Q: A tryptophan sits among the strands of this site, on a DUF6314 domain-containing protein from Rhodobacterales.

The target sequence is: MIGLADFEGRWSLTRRIDDRRAGQEATFDGTAVFAPDGTGLTLTETGWLQPATGPRLQGSRRYLWREGIEVFFEDGRPFHRFTPAAPAALHDCPPDTYRVTYDFTRWPRWTATWEVTGPRKDYTMVSAYAPTSSVMTFEDRSSVR

The starting minibinder is: LPPPRAASWLTLVIDGRPRAMVEQHGDTAEAFFADPDASEAERRRLLREILAKAKYMVGLSRLVPELLR

Predicted complex (target, then binder):
Amino acid sequence: MIGLADFEGRWSLTRRIDDRRAGQEATFDGTAVFAPDGTGLTLTETGWLQPATGPRLQGSRRYLWREGIEVFFEDGRPFHRFTPAAPAALHDCPPDTYRVTYDFTRWPRWTATWEVTGPRKDYTMVSAYAPTSSVMTFEDRSSVR
Amino acid sequence: LPPPRAASWLTLVIDGRPRAMVEQHGDTAEAFFADPDASEAERRRLLREILAKAKYMVGLSRLVPELLR
Repeated sequence: MIGLADFEGRWSLTRRIDDRRAGQEATFDGTAVFAPDGTGLTLTETGWLQPATGPRLQGSRRYLWREGIEVFFEDGRPFHRFTPAAPAALHDCPPDTYRVTYDFTRWPRWTATWEVTGPRKDYTMVSAYAPTSSVMTFEDRSSVR
Repeated sequence: LPPPRAASWLTLVIDGRPRAMVEQHGDTAEAFFADPDASEAERRRLLREILAKAKYMVGLSRLVPELLR
């Protein structure tokens, strides 16, 4: 069974965004690091956002993950909570609604799918996480010389 | 443009150069601009560009509109 400790470490992070309100797609590529912080894990996501057209943005965000699993914004405000058995949650931030569904069925690769709706928002964002270990499709025998 | 001092930030890059950055400081945000002489209109244009994409970074999207007031 997956628990909070299983997230610890460094993950490659890719994100695909389908923004129906703006009529655009965007991608994000970066890393996610879950580091112990004495009461759980601190998640830091850093990378590059590329809209289909227009300038790139580089960004970083921090969240707090706690047993439950409970997720908080960096300032300690509640964000959402989920369990591996019920890996879905809702965060209501009027006038907008954020729904997330996690998929842990291909662990250690996992996804979070966000559906965001509101008067000015209508987008789907799929975040895909993979361990940053070397891809095992290349021969790694040379590393044991 | 100064290096980020906070863990939560968003930097607009145009033609390979950082042009503006927003940093989160707890429950507030602060903006920085590469051109110290940028007009108010140019500063607002860059912030609107950041705002248009900040929606994809859930926590930060709450704070950037306050910088445009």

How do they fit together?

A: All structures here, and all verdicts on whether binding rises, falls or holds, are computed rather than measured. The binder's first strand pairs with the target's backbone at Arg56, Gln58 and Ser60, and its Val13 rests against that tryptophan, Trp48. Binder Tyr56 and Val58 meet two largely hydrophobic patches.

Q: What comes of mutating the binder's Ser8 to Asn and Ser61 to Asp?

A: Predicted binding is improved, making this the baseline. Loop residue Asn8 keeps hydrogen bonds to target Glu74 and the Arg62 backbone. In the second helix, Asp61 gains a salt bridge to target Lys121, despite the like-charged Asp96 nearby. Either mutation could be responsible.

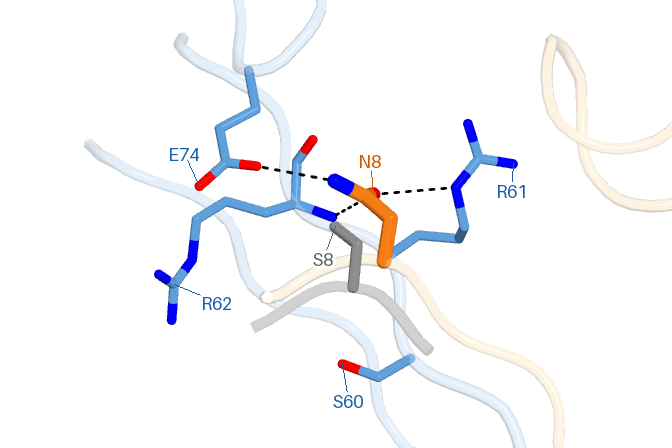
Ser8 to Asn, with the old side chain gray, the new orange, and target Ser60, Arg61, Arg62 and Glu74 blue. Here and below, any dashes link polar atoms that lie close in one sampled model; the text goes by what most predictions agree on, which may be fewer bonds.

Q: And Leu12 to Ser with Val58 to Ala?

A: That ranks far lower. In the baseline, strand residue Leu12 lies against target Pro55 and Leu57, and loop residue Val58 against Tyr63, Phe73, Phe79 and Tyr98. The variant cannot be placed reliably, so lost hydrophobic packing is only a likely explanation.

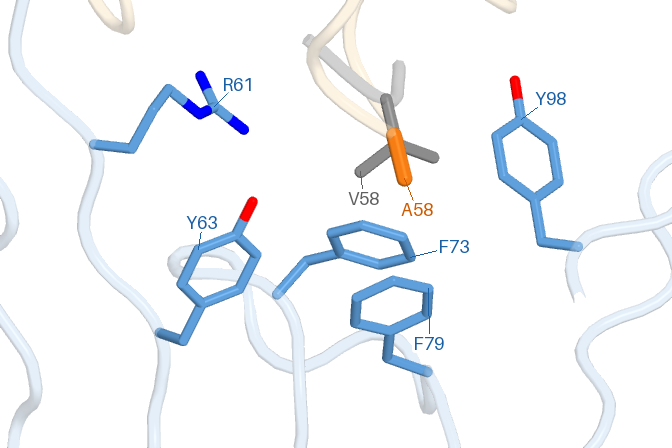
Val58 to Ala, with target Tyr63, Phe73, Phe79 and Tyr98.

Q: How about Ala7 to Met and Asp61 to Gly?

A: A weaker binder is expected. Met7 keeps alanine's contacts in the loop, but Gly61 gives up the bridge to target Lys121, and binder Val58 loses some aromatic neighbors. Glycine may also loosen the helix, though the two effects are not separated.

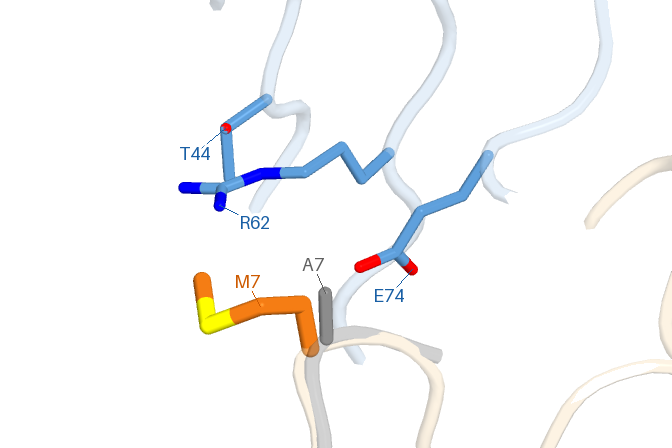
Ala7 to Met, beside target Thr44, Arg62 and Glu74.

Q: What about Ala7 to Gly with Val58 to Phe?

A: Predicted binding is essentially unchanged, so the baseline stays. Gly7 adds backbone hydrogen bonds. Phe58 retains target Phe79 and Tyr98 while trading Tyr63 and Phe73 for Trp114 and Met125, suggesting room for a larger hydrophobic group.

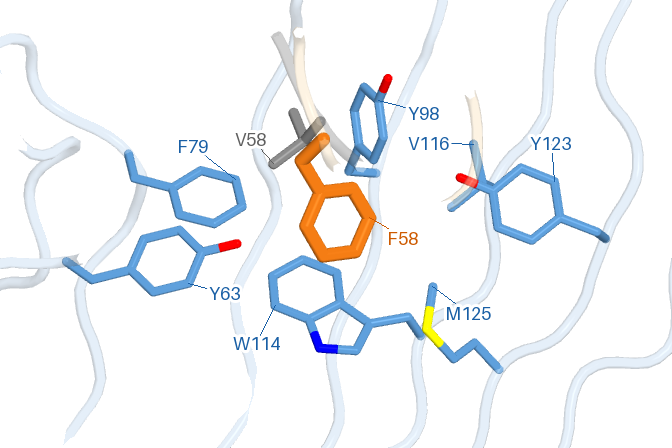
Val58 to Phe, among target Phe79, Tyr98, Trp114 and Met125.

Q: How does the round with Ala7 to Asp and Thr11 to Asn go?

A: Predicted binding is sharply reduced. Asp7 forms a salt bridge with target Arg62 but loses its backbone hydrogen bond to Ser60. Asn11 still pairs with target Gln58, although asparagine generally suits strands less well than threonine. Both mutations might strain the pairing.

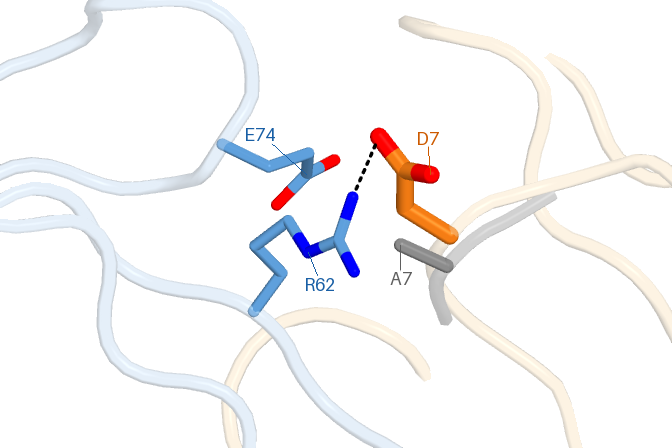
Ala7 to Asp, near target Arg62 and Glu74.

Q: And Lys53 to Leu with Arg62 to Leu in the binder?

A: The pair ranks about level with the baseline and is not kept. In the first helix, Leu53 touches target Leu49, Pro51 and Leu57, as lysine does. In the second, position 62 goes from grazing target Cys93 to having no lasting contact.

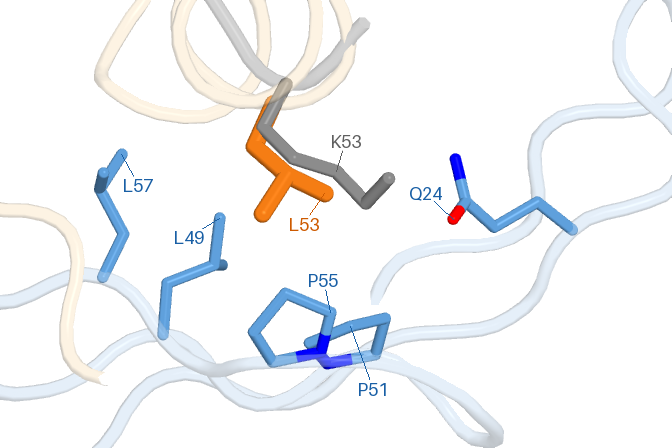
Lys53 to Leu, with target Leu49, Pro51 and Leu57.

Q: What does Ala7 to Glu do alone?

A: It ranks lower. Glu7 preserves the contacts with target Ser60 and Arg62 and adds a backbone hydrogen bond to Arg61, so the contacts do not explain the drop. Alongside the Met, Asp and Gly variants, it suggests this loop position prefers small residues.

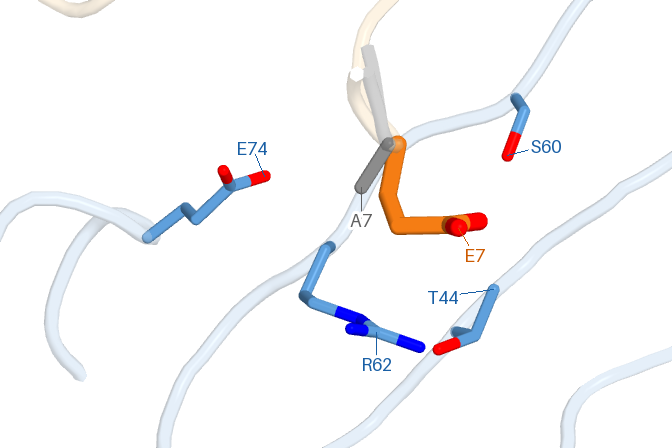
Ala7 to Glu, beside target Thr44, Ser60, Arg62 and Glu74.

Q: And Thr11 to Val?

A: Predicted binding holds steady, and threonine stays. Either residue pairs with target Gln58 through its backbone. Both have the beta-branched shape that suits strands, so the hydroxyl appears dispensable.

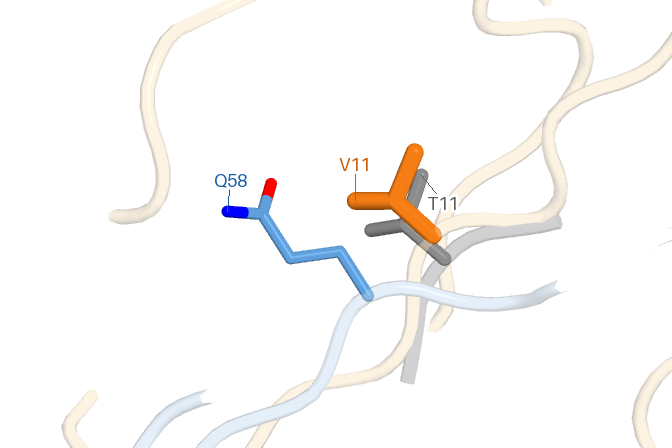
Thr11 to Val, opposite target Gln58.

Q: What happens with Lys53 to Gly?

A: This is expected to be a stronger binder and becomes the baseline. Glycine gives up most of lysine's packing against target Leu49, Pro51 and Leu57. Meanwhile, binder Ile50 reaches Leu57, and Asp61 gains contacts with target Tyr98 and Lys121. Removing the side chain may let the helices settle differently.

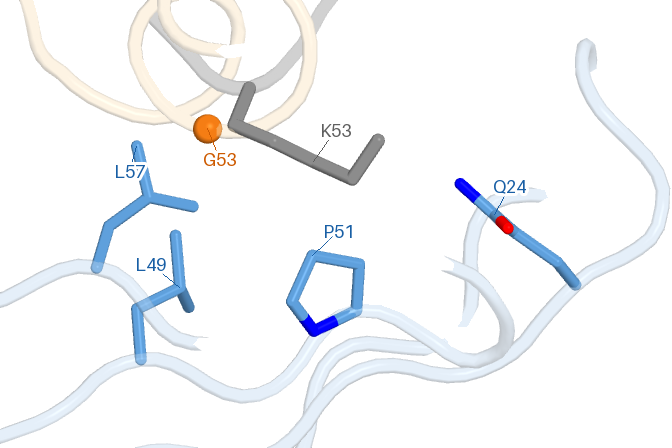
Lys53 to Gly, with target Gln24, Leu49, Pro51 and Leu57.

Q: What about Thr11 to Asn with Tyr56 to Asn?

A: Predicted binding is reduced. Asn11 maintains the strand pairing. On the first helix, Asn56 still touches target Ile17 and Tyr123 and hydrogen-bonds to Asp19, but lacks the ring's packing against Asp19. The cost could come from either position.

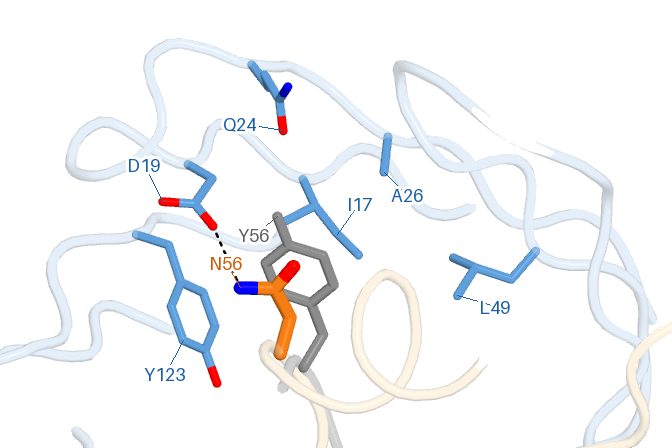
Tyr56 to Asn, among target Ile17, Asp19, Leu49 and Tyr123.

Q: And Thr11 to Ile with Met57 to Lys?

A: The ranking hardly moves, and neither is carried forward from this round. Ile11 preserves the backbone pairing. In the loop, Lys57 replaces methionine's packing against target Arg61 with a hydrogen bond to the Ser60 backbone, possibly an even exchange.

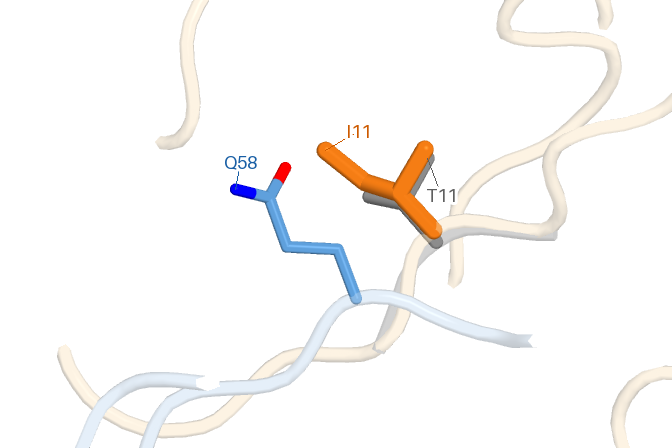
Thr11 to Ile, opposite target Gln58.

Q: How do the binder's Tyr56 to Trp and Arg62 to Met fare?

A: A much weaker binder is predicted. Trp56 contacts target Ile17 and Leu49 but loses tyrosine's hydrogen bond to Asp19. Met62 lies against target Phe73, Cys93 and Tyr98, giving up the Asp96 salt bridge and the hydrogen bonds that arginine makes in this baseline. Hydrophobic contact seems a poor substitute for these polar links.

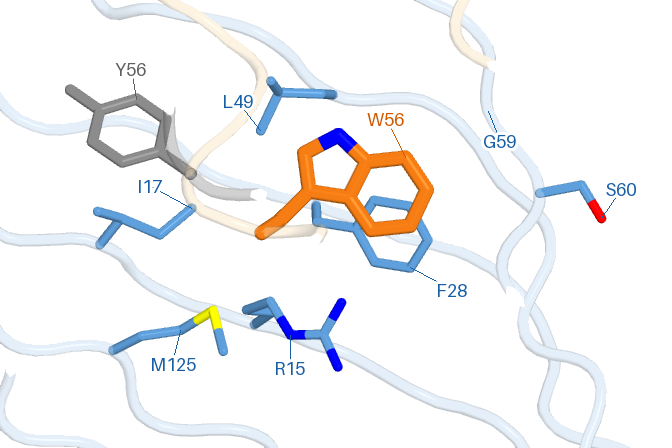
Tyr56 to Trp, with target Arg15, Ile17, Phe28 and Leu49.

Q: What of Asn8 to Gln with Trp9 to His?

A: Together they rank lower. Gln8 leans on target Arg61 but loses the hydrogen bonds to Glu74 and Arg62, perhaps because it is longer. His9 keeps the strand paired with target Ser60, yet its smaller ring no longer covers Gln58 and Gly59. Either loss could matter.

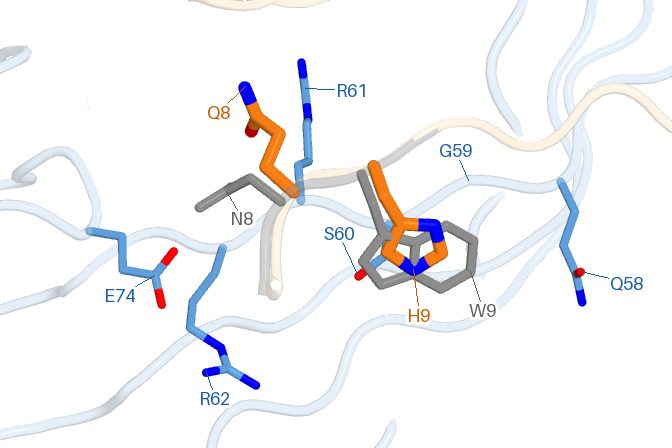
Trp9 to His and Asn8 to Gln, along target Gln58 through Arg62 and Glu74.

Q: And Thr11 to Ile with Pro65 to Glu?

A: Predicted binding is improved, and both enter the baseline. Ile11 pairs with target Gln58 as before. In the second helix, Glu65 forms a salt bridge with target Arg120, where proline has no stable contact. That bridge, or removing proline from a helix, plausibly helps, but Glu65 is never assessed alone.

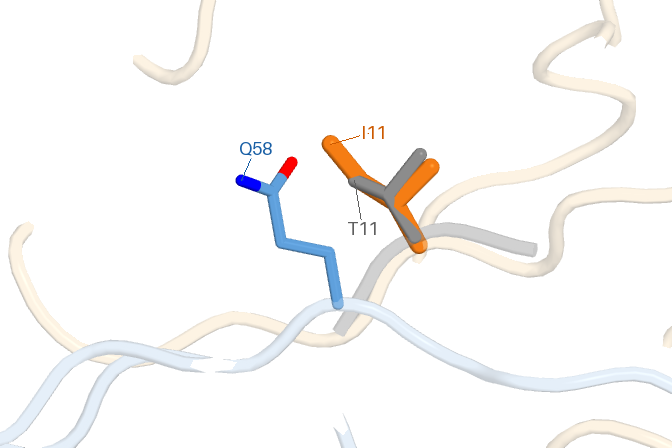
Thr11 to Ile, next to target Gln58.

Q: What follows from Asn8 to His and Asp61 to Ser?

A: The design is expected to bind more weakly. His8 spreads across target Arg61, Arg62 and Glu74 but lacks the hydrogen bond to Glu74. Ser61 offers target Lys121 a hydrogen bond in place of a salt bridge, which may suit its positive charge less well.

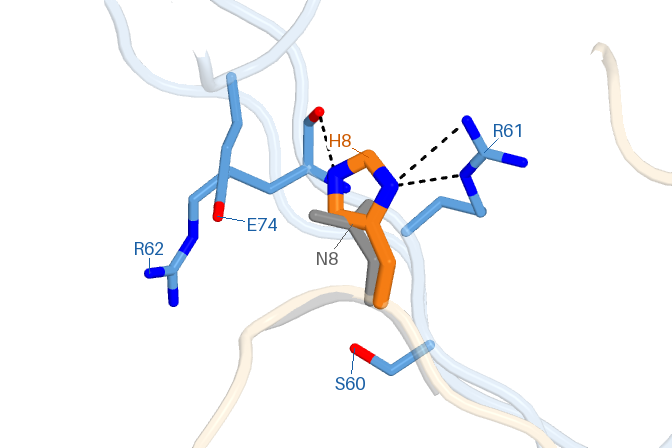
Asn8 to His, with target Ser60, Arg61, Arg62 and Glu74.

Q: And Ala7 to Gly with Glu49 to Gln?

A: That ranks about the same, leaving the baseline in place. Gly7 again adds backbone hydrogen bonds, while Gln49, in the first helix, only brushes target Pro55, which glutamate rests against. The effects may be small or may cancel.

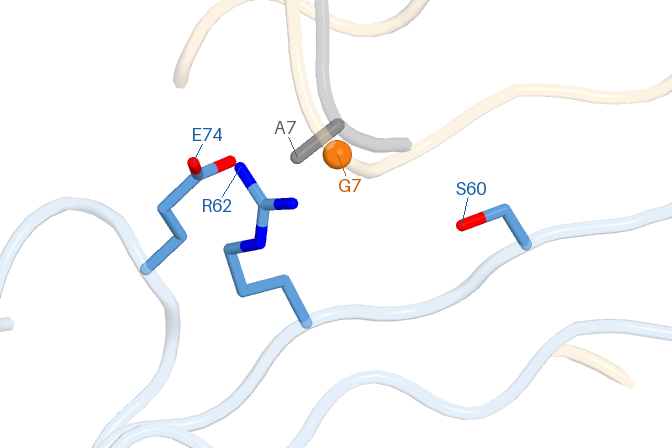
Ala7 to Gly, beside target Ser60, Arg62 and Glu74.

Q: Which design comes out best overall?

A: The one carrying Asn8, Ile11, Gly53, Asp61 and Glu65. It ranks far higher than the start, and its interface is confidently predicted.

Its sequence is: LPPPRAANWLILVIDGRPRAMVEQHGDTAEAFFADPDASEAERRRLLREILAGAKYMVGLDRLVEELLR

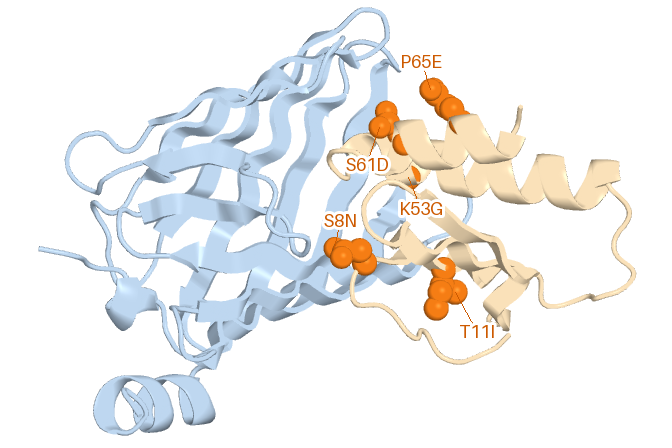
The whole final complex, with the target pale blue, the binder pale orange and side chains that differ from the start as orange spheres.

Q: So what does this target want from a binder?

A: The predictions favor a strand paired with target Arg56, Gln58 and Ser60, bearing Trp9, a beta-branched residue at 11 and hydrophobic Leu12. Ahead of it, they favor a small residue at 7 and a hydrogen-bond partner for target Glu74 at 8.

Elsewhere they favor glycine over lysine at 53, Tyr56 bonded to target Asp19, and valine or phenylalanine at 58 against the aromatic patch. Acidic residues at 61 and 65 complement target Lys121 and Arg120.

They disfavor larger or acidic residues at 7, asparagine at 11, replacing Tyr56, and shrinking positions 9, 12 or 58. Most of these preferences are inferred from paired mutations, so they are less certain than the single-mutation results favoring Gly53 and disfavoring Glu7.